Our target is a VapC family toxin from a type II toxin-antitoxin system of a Hydrogenedentes bacterium: MRQVFADTSFYQALLNPADSWHSHAVHFSEQFSETIVTTEQVLTELGALMSRGHWRQVYVDLILELRADPLTRIVPAASEHFSRGFELFTKRPDKYWSITDCISFSIMHQMKIDTALTCDKHFEQAGFQNVLMD

Our starting binder is an antibody Fv, numbered sequentially along each chain: VH: EVQLVESGGGLVQPGGSLRLSCAASGFTISSYLMHWVRQAPGKGLEWVASIYAGNGVTSYADSVKGRFTISADTSKNTAYLQMNSLRAEDTAVYYCARSDLSFDSDPNAFDYWGQGTLVTVSS VL: DIQMTQSPSSLSASVGDRVTITCRASQSILTLLAWYQQKPGKAPKLLIYSNSYLQSGVPSRFSGSRSGTDFTLTISSLQPEDFATYYCQQYVSLPFTFGQGTKVEIK

This is the structural model for those sequences.
């Protein structure tokens, strides 16, 4: 079964009609029947953005829907994921990859996922194919 | 005081063109989504087009794609709807509205609307 | 595209009645649903956004609730100024879509 990784910027694009990639994100969500993989670290980052006012309830509903969606796989947070991401973060001081990016890249390598739903150029720099911006 | 004032409606023949304006006051349109919503006589509301004036991103209903163009002039604090190749089914009152869906504010819906301007497309 | 199905299309009620109007979304819209009131010859007026939050200046007799993708507008005690047409709207994704409207008439 083919899998694609979704980072924070995919969910941001999906929720914001003013985002340049909104239509692409909606289109992908409607047409693809493949498994979308994300992580609890990605969802934590998204939650930090959606903490104000009534966005809090929107975030709660989104998480409940993702958990119920058979085509969405949420990789649980684990110390091993942080440790492997932190190792990559340490080894690449030449990059502006966030710790969340590095955790995501580590998980993608472990799961042999080579494609990402992202507006973030860091995924291409790390050697992954970007299917949202393409 | 937030106000939206539409203008530019009128009677036009099929195939003709009109340009609608939505002059905003009491806020700066560059921070908002600006919308056009139409209502045919005796009918419900239909979203037509939106623009985020801050980055120029536009979106259109399928019924108007290729015929209508939404734009904004932030120096005049005004949004526009250029309507070309008009058809009888485009006859409606056209409303301008705003929304703010940034994470920095509550996810407001269309909180302010103009009074509407009537477009009649008839032979 | 997300379809919004509103019911009833019209209803008759007396001042003081409790009125409920329902709106079903064809797919999840999270809590990003609004209710508007429109009187003849006037623009729509936002009553409720984010499913259950009253817009400033809207009387507390208006309330919104949901169960899954079923949304309800309630007017706890109908007043003479509440005779109007009511629309629901999803604003989670483009194209934004409205219900067909519910006309509330005097009995």
């Amino acid at each position: 079964m083919r899998q694609v990784f979704a980072d924070t910027s995919f969910y941001q694009a999906l929720l914001n009609p003013a985002d340049s990639w909104h239509s692409h994100a909606v289109h992908f969500s409607e047409q693809f029947s493949e498994t979308i993989v994300t992580t609890e670290q990605v969802l934590t980052e998204l939650g930090a953005l959606m903490s104000r006012g009534h966005w809090r309830q929107v975030y709660v509903d989104l998480i409940l829907e993702l958990r119920a969606d058979p085509l969405t796989r949420i990789v649980p947070a684990a110390s091993e994921h942080f440790s492997r991401g932190f190792e990559l973060f340490t080894k690449r001081p030449d990059k502006y990859w966030s710790i969340t990016d590095c955790i995501s890249f580590s998980i993608m390598h472990q799961m042999k996922i080579d494609t990402a739903l992202t507006c973030d150029k860091h995924f291409e720099q790390a050697g992954f194919q970007n299917v949202l911006m393409d | 005081e937030v106000q939206l004032v539409e203008s530019g409606g009128g009677l036009v023949q099929p195939g003709g063109s009109l340009r609608l304006s939505c002059a905003a006051s009491g806020f700066t349109i560059s921070s908002y989504l600006m919308h056009w919503v139409r209502q045919a006589p005796g009918k419900g509301l239909e979203w037509v087009a939106s623009i985020y004036a801050g980055n120029g991103v536009t979106s259109y209903a399928d019924s108007v794609k290729g015929r209508f163009t939404i734009s904004a002039d932030t120096s005049k604090n005004t949004a526009y709807l250029q309507m070309n190749s008009l058809r009888a089914e485009d006859t409606a009152v056209y409303y301008c509205a705003r929304s703010d869906l940034s994470f920095d504010s509550d996810p407001n819906a269309f909180d302010y609307w103009g009074q509407g301007t009537l477009v009649t497309v008839s032979s | 595209d997300i379809q919004m199905t509103q019911s009833p299309s019209s209803l008759s009620a007396s001042v003081g009645d409790r009125v409920t109007i329902t709106c079903r979304a064809s797919q999840s819209i999270l809590t990003l649903l609004a209710w508007y009131q429109q009187k003849p010859g006037k623009a729509p007026k936002l009553l409720i956004y984010s499913n259950s939050y009253l817009q400033s200046g809207v009387p507390s007799r208006f309330s919104g609730s949901r169960s899954g993708t079923d949304f309800t507008l309630t007017i706890s005690s109908l007043q003479p100024e509440d005779f109007a047409t009511y629309y629901c709207q999803q604003y989670v994704s483009l194209p934004f879509t409205f219900g067909q409207g519910t006309k509330v008439e005097i009995k």

The site has two main patches. Around target P17 and A18 sit VH CDR2, VH L101 and VL CDR3. On the stretch from target L49 to E65, VH CDR3 meets L49, M50, H54 and W55, while VL covers H54 and the helix beyond it. Binder residues always carry a VH or VL label. Every structure and binding effect here comes from computation, with nothing measured at the bench. Each candidate is built on, and compared with, the best design so far, which we call the template.

## Candidate 1

We begin with two replacements, VH V57→A and VH F103→W. The valine rests against target D19 and S20, the phenylalanine against L49, M50 and W55. Together they are expected to reduce affinity sharply. No reliable pose emerges, and we cannot separate the cost of trimming one side chain from that of enlarging the other.

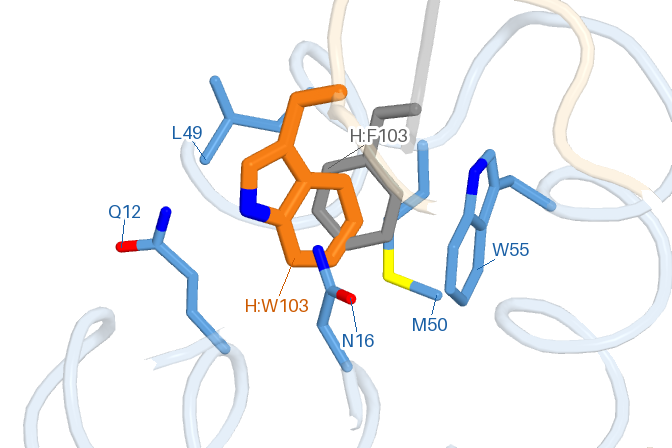
VH F103→W beside target L49, M50 and W55, with the old side chain gray, the new one orange and target residues blue. Only one of the repeated predictions is pictured each time, with dashes for its possible hydrogen bonds; some don't hold up in repeat predictions, and the text doesn't count them.

## Candidate 2

Now take VH F103→W alone, at the same patch of target L49, M50 and W55. Again, expected affinity falls steeply, and the binding geometry is uncertain. The larger ring is enough to hurt this particular template, perhaps because it fits poorly in these surroundings.

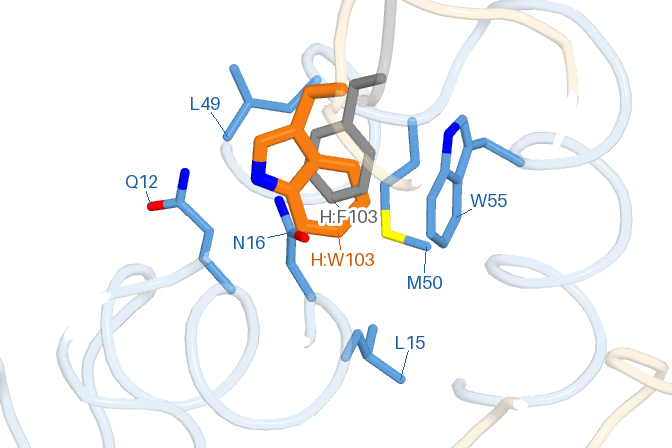
VH F103→W among target Q12, N16, L49, M50 and W55.

## Candidate 3

VH Y52→R changes a ring lying on target A18, and VH L101→F changes a leucine lying on P17. The pair is expected to reduce affinity. Arginine may be a poor substitute for a flat ring against alanine, but without a dependable structure, this candidate alone cannot assign blame.

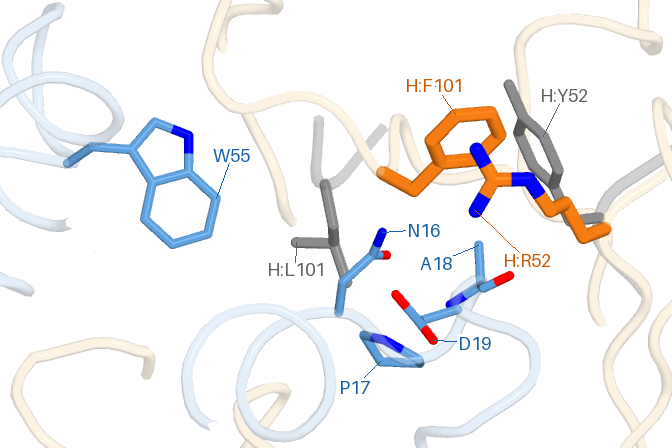
VH L101→F and VH Y52→R, overlaid on the template's pose near target P17 and A18.

## Candidate 4

VL L94 touches target P17 and H22. What does VL L94→H do? It is expected to reduce affinity. The new contacts are unresolved, though a polar imidazole plausibly suits the proline's hydrocarbon ring less well than leucine does.

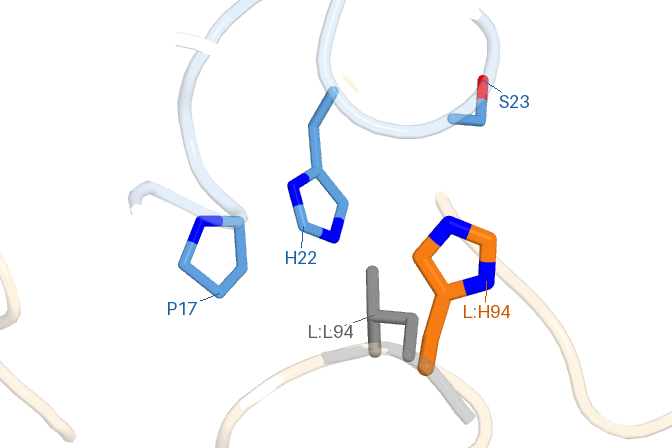
VL L94→H with target P17, H22 and S23.

## Candidate 5

VH F103→V puts a short, branched side chain where the ring meets target L49, M50 and W55. We expect this to reduce affinity greatly. The complex cannot be placed with confidence; a reasonable guess is that valine, although hydrophobic, lacks the reach to cover this patch.

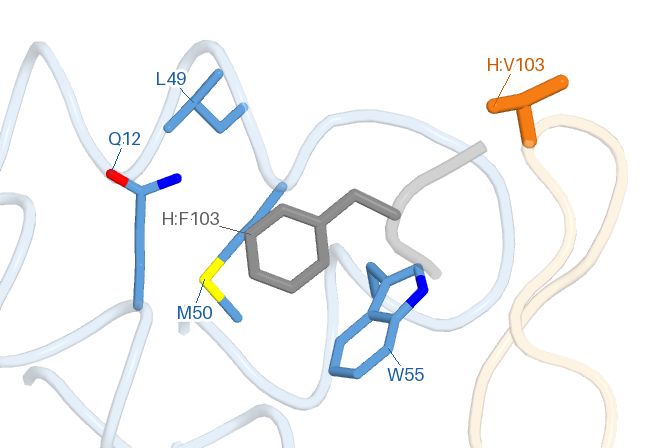
VH F103→V, superimposed on the template's pose beside target L49, M50 and W55.

## Candidate 6

With VH L101→D, the leucine against target P17 becomes an acid. A large loss of affinity is predicted. There is no trustworthy pose to inspect, but burying a carboxylate against proline would cost it water without supplying a countercharge.

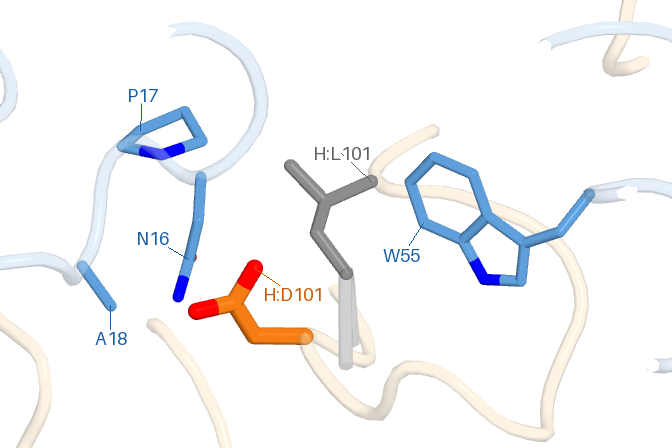
VH L101→D, laid onto the template's pose near target N16, P17 and W55.

## Candidate 7

Here VH N55→Q lengthens an amide that hydrogen-bonds to the backbone of target A18, while VL L32→W enlarges a contact with target V58. The combination is expected to reduce affinity markedly, and its placement is unclear. A misplaced hydrogen bond or a crowded helix could each be responsible.

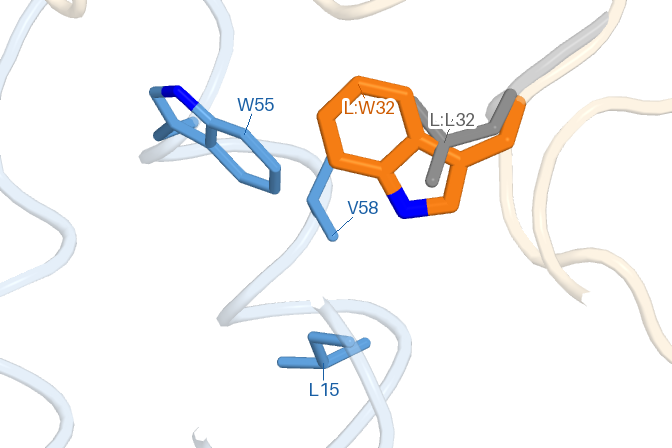
VL L32→W, overlaid on the template's pose with target L15, W55 and V58.

## Candidate 8

VL S50→D replaces a small hydroxyl side chain resting against target H54. Predicted affinity drops substantially. An acid beside histidine can look attractive, but histidine is often neutral, so the charge may go uncompensated. No firm structure is available to check that idea.

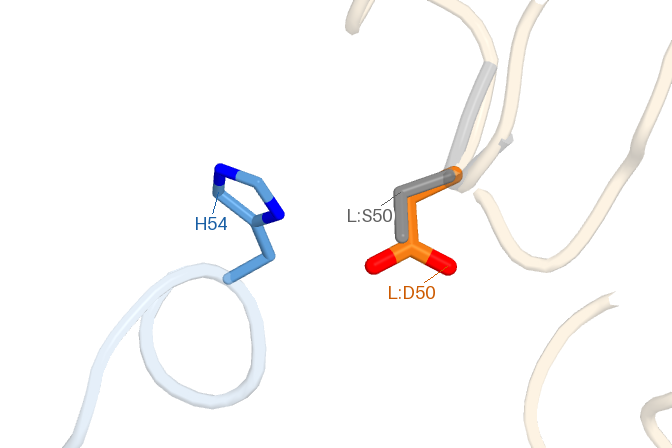
VL S50→D, placed on the template's pose beside target H54.

## Candidate 9

VH V57→F adds a ring by target D19 and S20, and VH F103→I removes one from L49, M50 and W55. This exchange is expected to reduce affinity severely. With the pose in doubt, either replacement could be at fault, although isoleucine may share valine's shortcoming at VH 103.

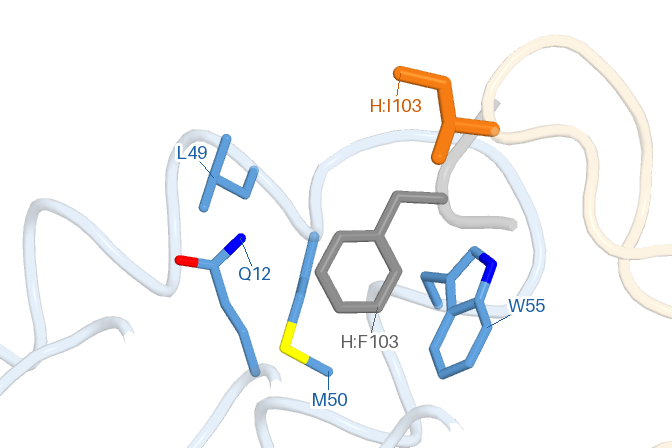
VH F103→I, superimposed on the template's pose near target L49, M50 and W55.

## Candidate 10

VH D106→Y and VL S50→V both alter neighbours of target H54. The aspartate hydrogen-bonds to its backbone and side chain, and both old residues lie against it. The expected reduction in affinity is large. No convincing arrangement is found; added bulk and lost polar contacts are both possible causes.

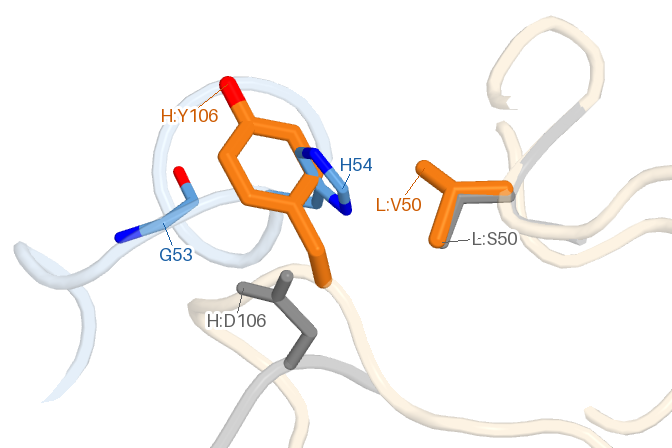
VH D106→Y and VL S50→V, laid onto the template's pose by target G53 and H54.

## Candidate 11

VL S28→A deletes a hydroxyl that hydrogen-bonds to target E65. That single oxygen's removal is expected to reduce affinity strongly. We cannot read the new contacts reliably, but the result suggests that this glutamate needs its hydrogen-bond donor.

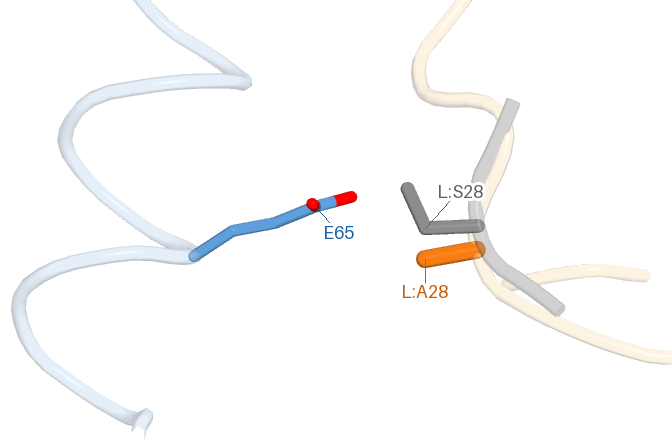
VL S28→A, overlaid on the template's pose opposite target E65.

## Candidate 12

Next come two ring swaps: VL Y53→H, against target H54, and VL F96→Y, against target P17. Expected affinity is far lower, with no settled pose. Extra polarity at either packing contact might explain it. Our template is still the starting design.

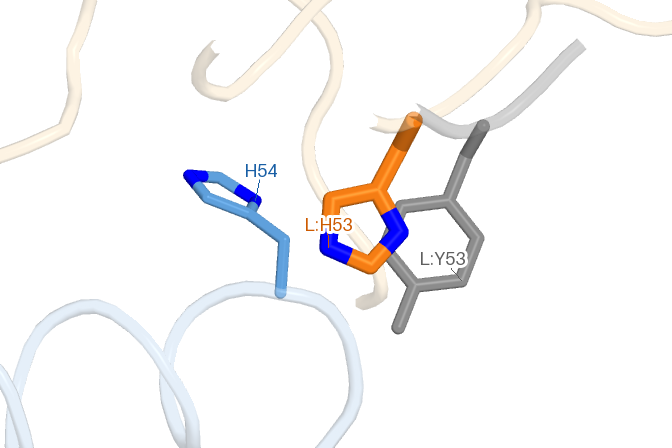
VL Y53→H next to target H54.

## Candidate 13

VH L101→F now appears alone, replacing the leucine on target P17. It is expected to enhance affinity greatly, and it enters the template. Phenylalanine still contacts P17, so the contacts alone do not explain the gain, though aromatic faces often stack well on proline. Candidate 3 differs only by VH Y52→R, which identifies that replacement as the liability there.

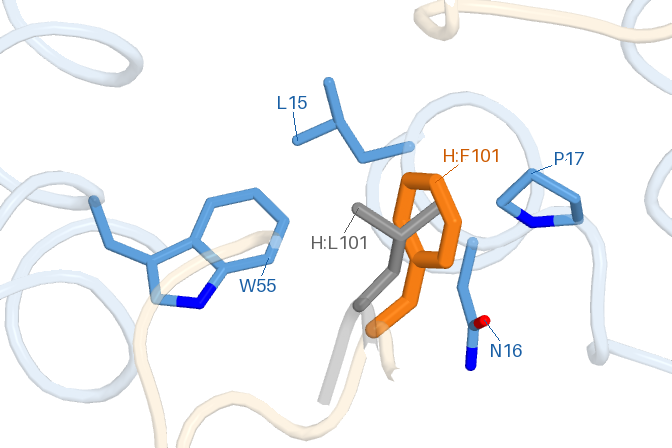
VH L101→F with target L15, N16, P17 and W55.

## Candidate 14

VH F103→S and VH S105→F move a ring along the loop. The old phenylalanine covers target L49, M50 and W55; the old serine's backbone hydrogen-bonds to W55. The swap is expected to reduce affinity, so the template stays.

The binder adopts a different pose. VH F105 keeps the backbone bond and lies against target Q12, N16, M50 and W55, while VH S103 only grazes N16 and A18. The relocated ring seems an incomplete substitute, missing target L49.

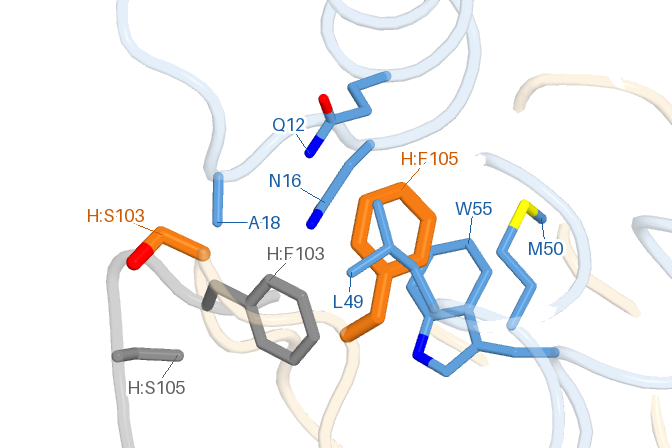
VH S105→F and VH F103→S near target Q12, N16, M50 and W55, with the old binder laid onto the new pose.

## Candidate 15

VH F103→W, at target L49, M50 and W55, is paired with VL S93→Y, where serine touches target V26. This pair is expected to enhance affinity, and both replacements carry forward.

Tryptophan keeps the old partners and adds target Q12 and N16, while tyrosine spans L14 and V26. VH F101 gains a backbone hydrogen bond to target N16 and contact with W55, and the VL D1 backbone bonds to target E30. Meanwhile, VL S50 loses target H54, and VL L94 loses P17.

Remember that this tryptophan hurts the starting design. VH F101, VL Y93 or both may help accommodate it, or the tyrosine may outweigh its cost. Neither new replacement can claim the credit alone.

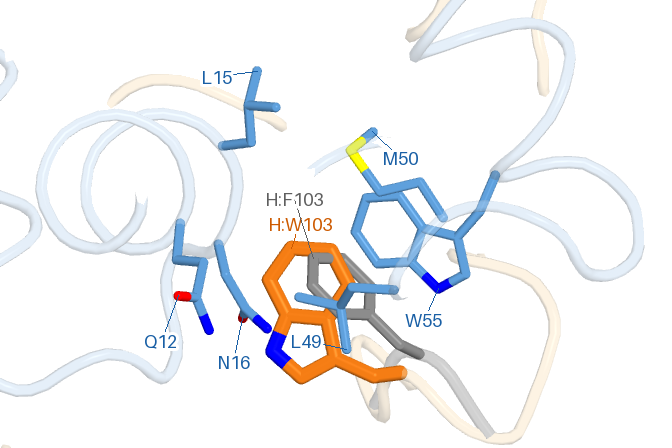
VH F103→W amid target Q12, L15, N16, L49, M50 and W55.

## Candidate 16

VH D106→S and VL Y49→T shrink two side chains that touch target H54, the aspartate also hydrogen-bonding to its backbone. We expect the combination to enhance affinity, and it becomes the template.

VH S106 preserves both interactions, VL T49 merely brushes the histidine, and VL S50 regains contact and forms a hydrogen bond with it. Less bulk or less charge may let target H54 settle among small polar groups, but the two contributions are not separated.

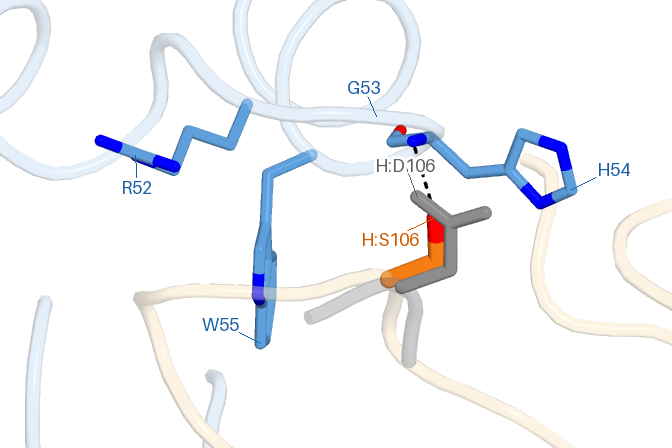
VH D106→S beside target R52, G53, H54 and W55.

## The design and its site

The best design carries VH L101→F, VH F103→W, VH D106→S, VL Y49→T and VL S93→Y. Its modelled interface is confident, and its expected affinity is far above that of the start.

Here is its sequence: VH: EVQLVESGGGLVQPGGSLRLSCAASGFTISSYLMHWVRQAPGKGLEWVASIYAGNGVTSYADSVKGRFTISADTSKNTAYLQMNSLRAEDTAVYYCARSDFSWDSSPNAFDYWGQGTLVTVSS VL: DIQMTQSPSSLSASVGDRVTITCRASQSILTLLAWYQQKPGKAPKLLITSNSYLQSGVPSRFSGSRSGTDFTLTISSLQPEDFATYYCQQYVYLPFTFGQGTKVEIK

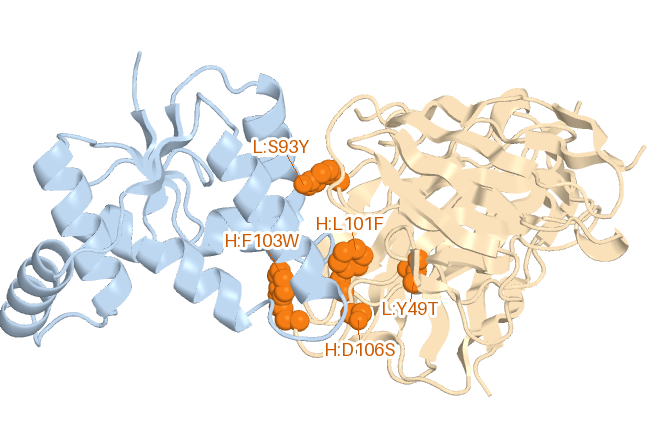
The whole final complex, with the target pale blue, the binder pale orange and side chains that differ from the start as orange spheres.

So what does this target want? The predictions favor aromatic rings in VH CDR3: phenylalanine at VH 101 against target P17, and a ring at VH 103 over L49, M50 and W55, with tryptophan succeeding only alongside other replacements. Around target H54, they favor small, neutral polar residues at VH 106, VL 49 and VL 50, taken together. They also favor keeping VH Y52 on target A18, VL L94 by H22 and the VL S28 hydroxyl on E65. In the best model, VL Y93 covers target L14 and V26, and VL R66 retains its salt bridge to D61.

The predictions argue against acids at VH 101 or VL 50, arginine at VH 52, histidine at VL 94, and small or branched side chains at VH 103. And because a replacement's fate can depend on its company, each preference is safest in the template where we see it.